The target was UPF0102 protein H9943_09415, from Oscillospiraceae.

Target sequence: MDARTLGAYGESLAAAYYRKQGFEIITANYRTRMGEVDLIVSNGKLLIFVEVKARSRGALAPGRCAVTKSKQRRVIAAAKAYLASHPEWDCAMRFDVYEVTQRGMDYEEICIENAFMV

Starting minibinder sequence: MPEKITREEIERFFEDAARVAAKSGGLPLMLRFRFADGREIEVRLSRDGKLRLLSNVEVDEEFAQELFERVKRRNQ

Modelled complex:
Amino acid sequence: MDARTLGAYGESLAAAYYRKQGFEIITANYRTRMGEVDLIVSNGKLLIFVEVKARSRGALAPGRCAVTKSKQRRVIAAAKAYLASHPEWDCAMRFDVYEVTQRGMDYEEICIENAFMV
Amino acid sequence: MPEKITREEIERFFEDAARVAAKSGGLPLMLRFRFADGREIEVRLSRDGKLRLLSNVEVDEEFAQELFERVKRRNQ
């Protein structure tokens, strides 16, 4: 599976995970000039901004579940832009990381809740 | 589709789960392995350290719990 297709599949797996947990997908691939976020989901009480990482087997070691400071800033910027344009959201928010790793024909998924903060 | 997750497969998955948990600093996490044959096993680690295991096939949960605790102690 090429990187573009794996990325799209990873987003679909993440979306399915949140739907099973009772969340709705508010939007996907939200982009602004200052940043982006892969998924925005909510259950009416909690708004979650999700960074989705997808990779093939052989991924390098450091920070497998970590998000770089630069990427954290971009996700936070996208979240701020979203909230500014959607003032109806008056609820708790959270930043999650969802990582998908392709291992041959098998897949490993990891979700870290509240992985970083503003 | 096989009707169970073998102990060998559990051993492989829980080593990965323990490594991720160690790197996450104890944050709540979910780890799921999807087999090409349609089997799935999901491990959830709550903030209090409790482990929950879900699968669409049979799993030796007692063995899985014991293994996770052993690996967790090793990575403290």

Nothing here was measured experimentally; all structures and effects on binding are computational predictions.

The first mutant carried valine in place of Met30, on the binder's first strand, and the predicted result was a large loss of binding. Methionine had rested against the target's Tyr17, Tyr98 and Cys111. Valine kept the backbone hydrogen bond to Cys111 but packed only against Tyr17, probably because its short, branched side chain lacked the reach. New contacts from the binder's Arg32 and Arg44 did not compensate, and the starting design remained the current lead.

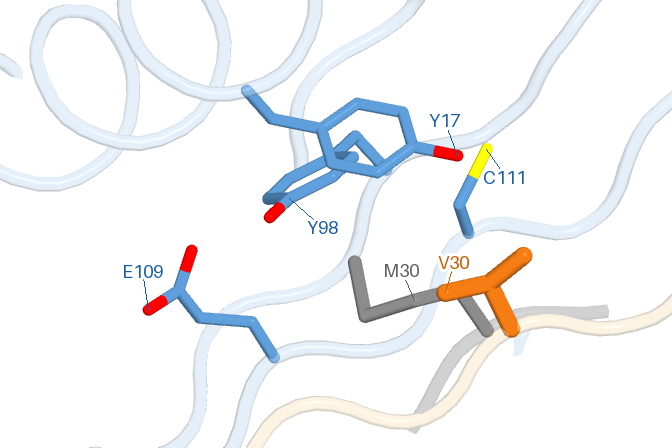
Valine in place of Met30, with the old side chain in gray, the new one in orange, and the target's Tyr17, Tyr98, Glu109 and Cys111 in blue. Only one of the repeated predictions is pictured each time, with dashes for its possible hydrogen bonds; the text counts only contacts that most of the models share.

Applied to the current lead, threonine in place of Met30 was predicted to disfavor binding. Threonine also gave up the packing against the target's Tyr98 and Cys111, although it formed a hydrogen bond to Tyr17. That bond may explain why the loss was milder than with the similarly shaped valine. Methionine was kept.

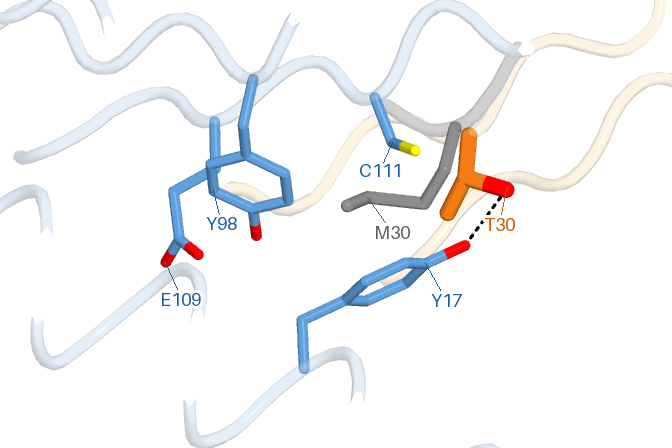
Threonine in place of Met30, beside the target's Tyr17, Tyr98, Glu109 and Cys111.

Glutamine in place of Arg44, within the binder's second strand, strongly disfavored binding in the model. Arginine had made a hydrogen bond to the target's Gln21, whereas the shorter, uncharged glutamine found no stable partner. The binder shifted, and its Pro28 lost a backbone hydrogen bond to the target's Glu113, suggesting that arginine helped position the whole molecule. The mutant was set aside.

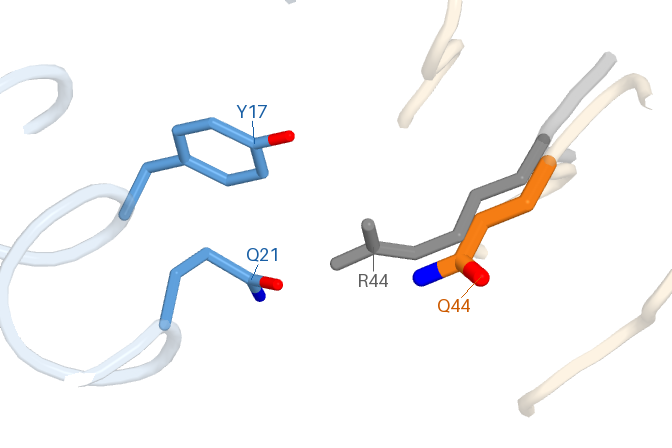
Glutamine in place of Arg44, with the target's Tyr17 and Gln21.

Histidine in place of Phe33, on the first strand, gave what was predicted to be a better binder. Phenylalanine had lain against the target's Arg103 and Glu108. Histidine instead packed against the target's Asp106 and formed a hydrogen bond with it, while the binder's Asp16 gained a salt bridge to Arg103. A polar ring plausibly suited this charged patch better than a purely hydrophobic one. This mutant became the current lead.

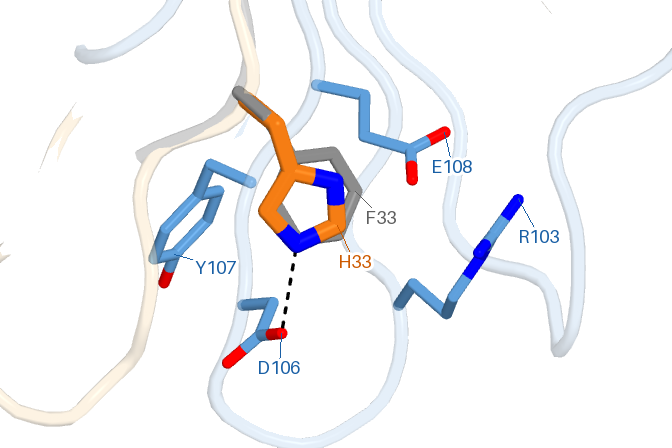
Histidine in place of Phe33, with the target's Arg103, Asp106, Tyr107 and Glu108.

For isoleucine in place of Leu27, in the loop before the first strand, the computed reading was a loss in affinity. Leucine had leaned on the target's Ile112, but isoleucine made no lasting contact. The binder's neighboring Pro28 also lost its backbone bond to the target's Glu113, and Asp16 lost its salt bridge. Branching closer to the backbone may have disturbed the loop. Leucine stayed.

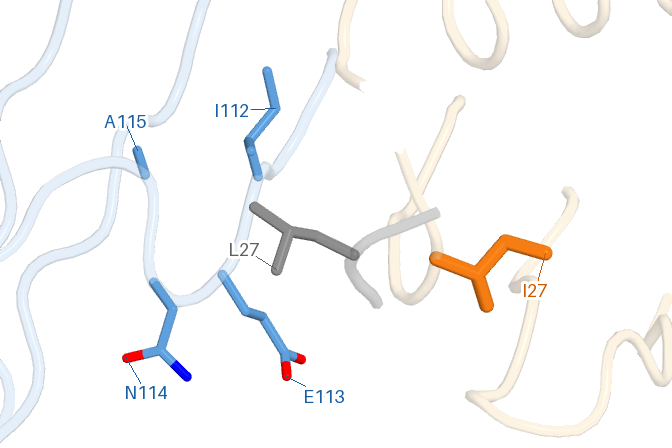
Isoleucine in place of Leu27, near the target's Ile112, Glu113, Asn114 and Ala115.

Glycine in place of Arg44 was expected to impair binding severely. Glycine has no side chain with which to replace arginine's hydrogen bond to the target's Gln21, and its flexibility tends to destabilize strands. Either effect could have mattered, but the mutant could not be placed reliably on the target, so its contacts were unknown. It was not carried forward.

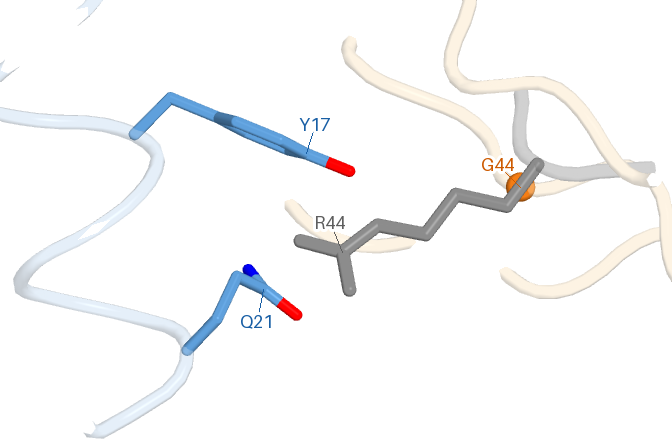
Glycine in place of Arg44, laid onto the earlier design's pose, with the target's Tyr17 and Gln21.

Valine in place of Met30 was tried again, now alongside His33, and the prediction was a large loss of binding. Packing against the target's Tyr98 and Cys111 disappeared as before, and the binder's Arg44 also let go of the target's Gln21. The histidine apparently did nothing to relax the need for a long side chain here, and the current lead stood.

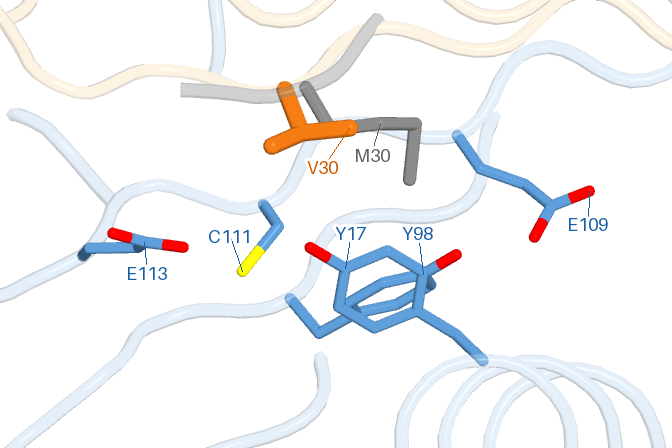
Valine in place of Met30, with the target's Tyr17, Tyr98, Glu109, Cys111 and Glu113.

Introduced into the current lead's first strand, leucine in place of Arg32 weighed heavily against predicted binding. Arginine had engaged the target's Glu109 through a backbone hydrogen bond, packing and a salt bridge. Leucine preserved the backbone bond and the packing, but the salt bridge vanished and the binder moved on the target. The positive charge therefore seemed to be the important feature, and arginine was retained.

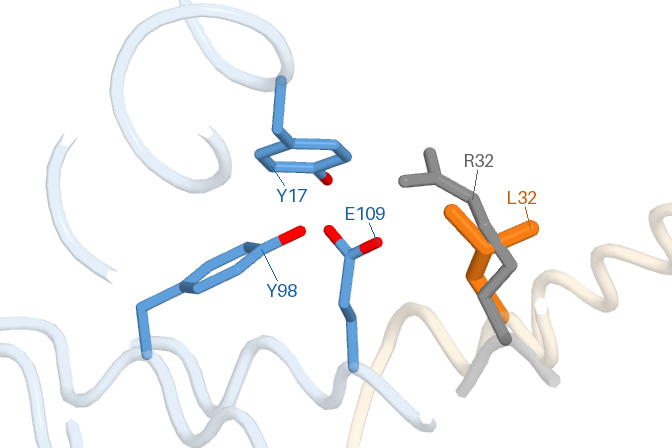
Leucine in place of Arg32, with the target's Tyr17, Tyr98 and Glu109.

Tryptophan in place of Arg34, farther along the same strand, disfavored binding in the model. The large ring still lay against the target's Tyr107 and Glu109, and the backbone bond to Tyr107 survived. However, the salt bridge to Glu109 became an ordinary hydrogen bond, and a neutral donor was probably a poorer partner for the carboxylate. The substitution was dropped.

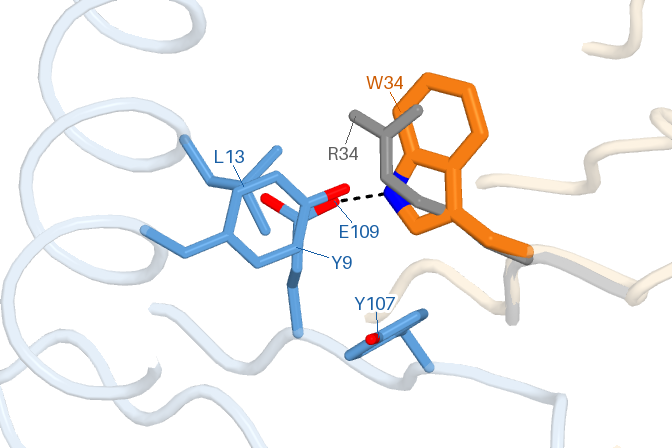
Tryptophan in place of Arg34, with the target's Tyr9, Leu13, Tyr107 and Glu109.

Tyrosine in place of Leu27 was computed to be a roughly neutral change. Where leucine had packed against the target's Ile112, tyrosine only grazed Ile112, Glu113 and Asn114. Unlike isoleucine, it spared the backbone bond made by the binder's Pro28, hinting that the loop's arrangement mattered more than this side chain's own packing. The current lead kept leucine.

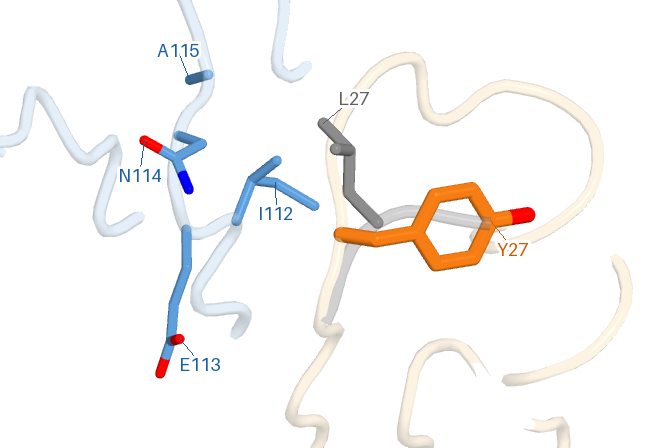
Tyrosine in place of Leu27, near the target's Ile112, Glu113, Asn114 and Ala115.

For arginine in place of Asp16, on the binder's first helix, the computed reading was a gain in affinity. Aspartate had formed a salt bridge with the target's Arg103 but sat close to the negative Glu108. Arginine formed a salt bridge with Glu108 and packed against it, and the binder's Leu31 gained packing there too. These contacts apparently outweighed the lost bridge and the nearby positive charges of the target's Arg55 and Arg103. The mutant, carrying Arg16 and His33, became the current lead.

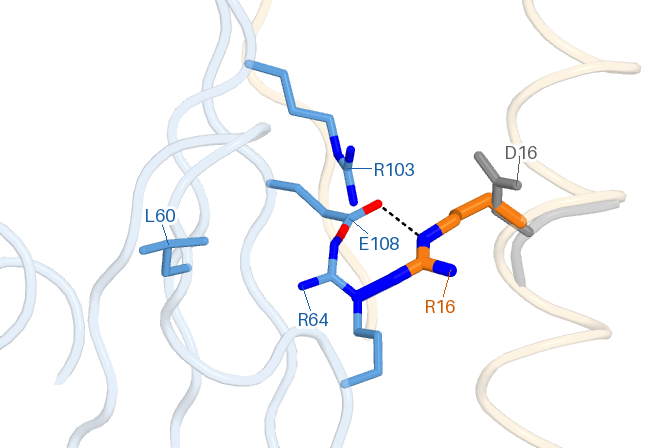
Arginine in place of Asp16, with the target's Leu60, Arg64, Arg103 and Glu108.

Valine in place of Phe35, at the end of the first strand, was expected to impair binding greatly. Both residues merely brushed the target's Asp106, so their direct contacts did not explain the result. The binder's Leu31 lost its packing against the target's Glu108, raising the possibility that the ring had supported the binder's own structure. Phenylalanine stayed.

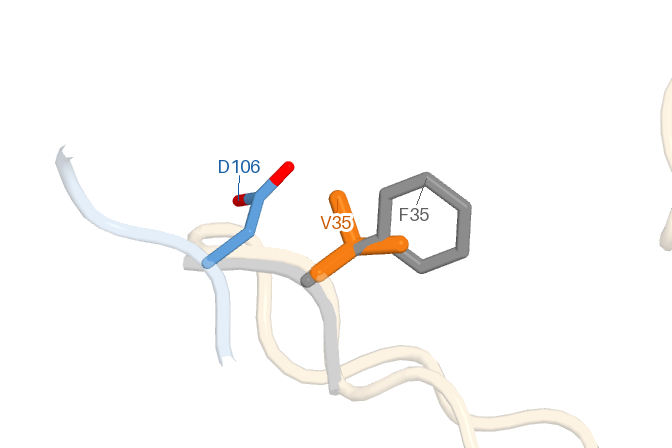
Valine in place of Phe35, beside the target's Asp106.

The prediction for valine in place of Leu29, at the start of that strand, was essentially no change in binding. Leucine had only skimmed the target's Ile110, Cys111 and Ile112, while valine settled against Ile112. Either hydrophobic side chain seemed adequate beside this nonpolar stretch, and the current lead was left unchanged.

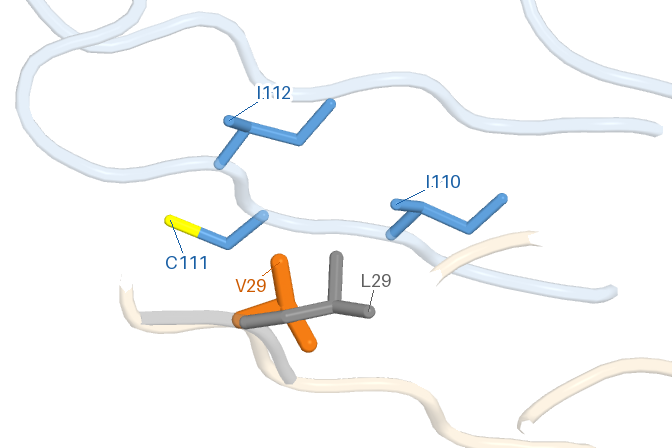
Valine in place of Leu29, with the target's Ile110, Cys111 and Ile112.

Applied to the current lead's first helix, asparagine in place of Ser24 was neutral for predicted binding. Both small polar residues rested on the target's Ile112, and the amide added no hydrogen bond to the target, as might be expected beside a hydrocarbon side chain. Serine was kept.

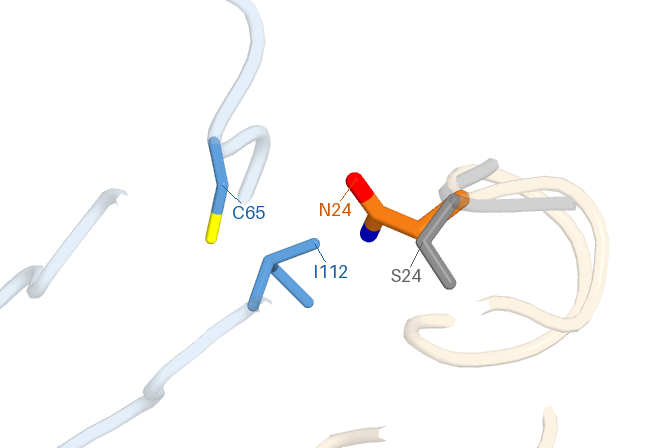
Asparagine in place of Ser24, with the target's Cys65 and Ile112.

Valine in place of Met30, within a binder now carrying both Arg16 and His33, strongly disfavored binding in the model. Once more it failed to pack against the target's Tyr98 and Cys111, and the binder's Leu31 and Arg44 lost their respective contacts with Glu108 and Gln21. The same result in three backgrounds strengthened the inference that methionine's reach mattered. The mutant was discarded.

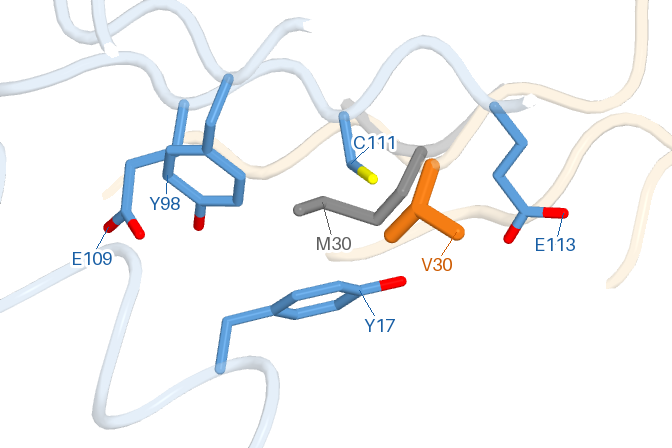
Valine in place of Met30, beside the target's Tyr17, Tyr98, Glu109, Cys111 and Glu113.

Arginine in place of Phe35 gave what was predicted to be a far worse binder. It packed against the target's Asp106, which phenylalanine had scarcely reached, but formed no salt bridge. Meanwhile, the binder's Leu31 and Arg34 lost packing against the target's Glu108 and Glu109, respectively, and its Glu9 came near the like-charged Asp106. As with valine at this position, removing the ring may have unsettled the strand. Phenylalanine was retained.

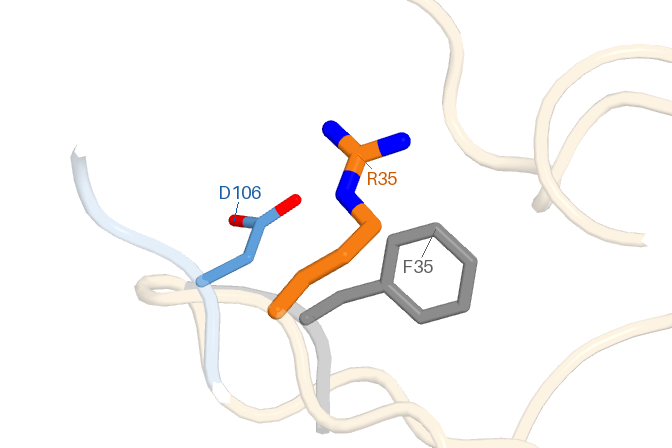
Arginine in place of Phe35, beside the target's Asp106.

The best design overall combined histidine in place of Phe33 with arginine in place of Asp16. It was predicted to bind far better than the starting design, and its interface was modelled with confidence.

Final sequence: MPEKITREEIERFFERAARVAAKSGGLPLMLRHRFADGREIEVRLSRDGKLRLLSNVEVDEEFAQELFERVKRRNQ

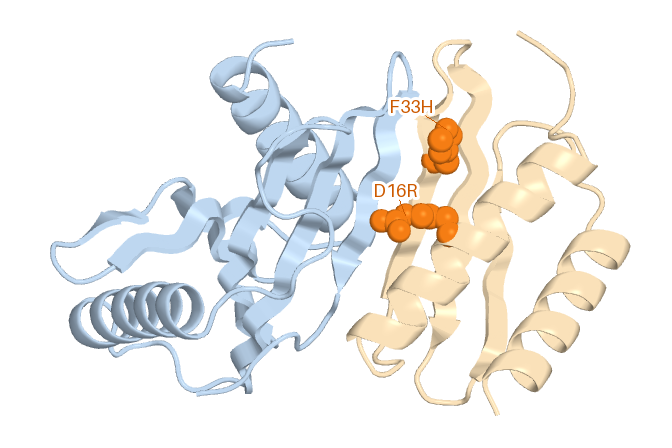
The whole final complex, with the target in pale blue, the binder in pale orange, and the substituted Arg16 and His33 side chains as orange spheres.

The predictions favored a binder whose first strand and adjoining loop paired with the target's backbone, through bonds from the binder's Pro28, Met30, Arg32 and Arg34 to the target's Glu113, Cys111, Glu109 and Tyr107. On that framework, position 30 did best with a long, flexible hydrophobic side chain reaching the target's Tyr17, Tyr98 and Cys111. The target's acidic residues favored complementary partners: arginines at binder positions 32 and 34 for Glu109, arginine at 16 for Glu108, and a hydrogen-bonding histidine at 33 for Asp106. The binder's Arg44, reaching the target's Gln21, was also worth keeping, as was Phe35 despite its minimal contact.

Binder positions 24 and 29 tolerated conservative substitutions, and position 27 accepted tyrosine but not isoleucine. The predictions argued against short, branched residues at position 30, uncharged replacements for the arginines at 32, 34 and 44, and treating a residue as dispensable simply because it hardly touched the target.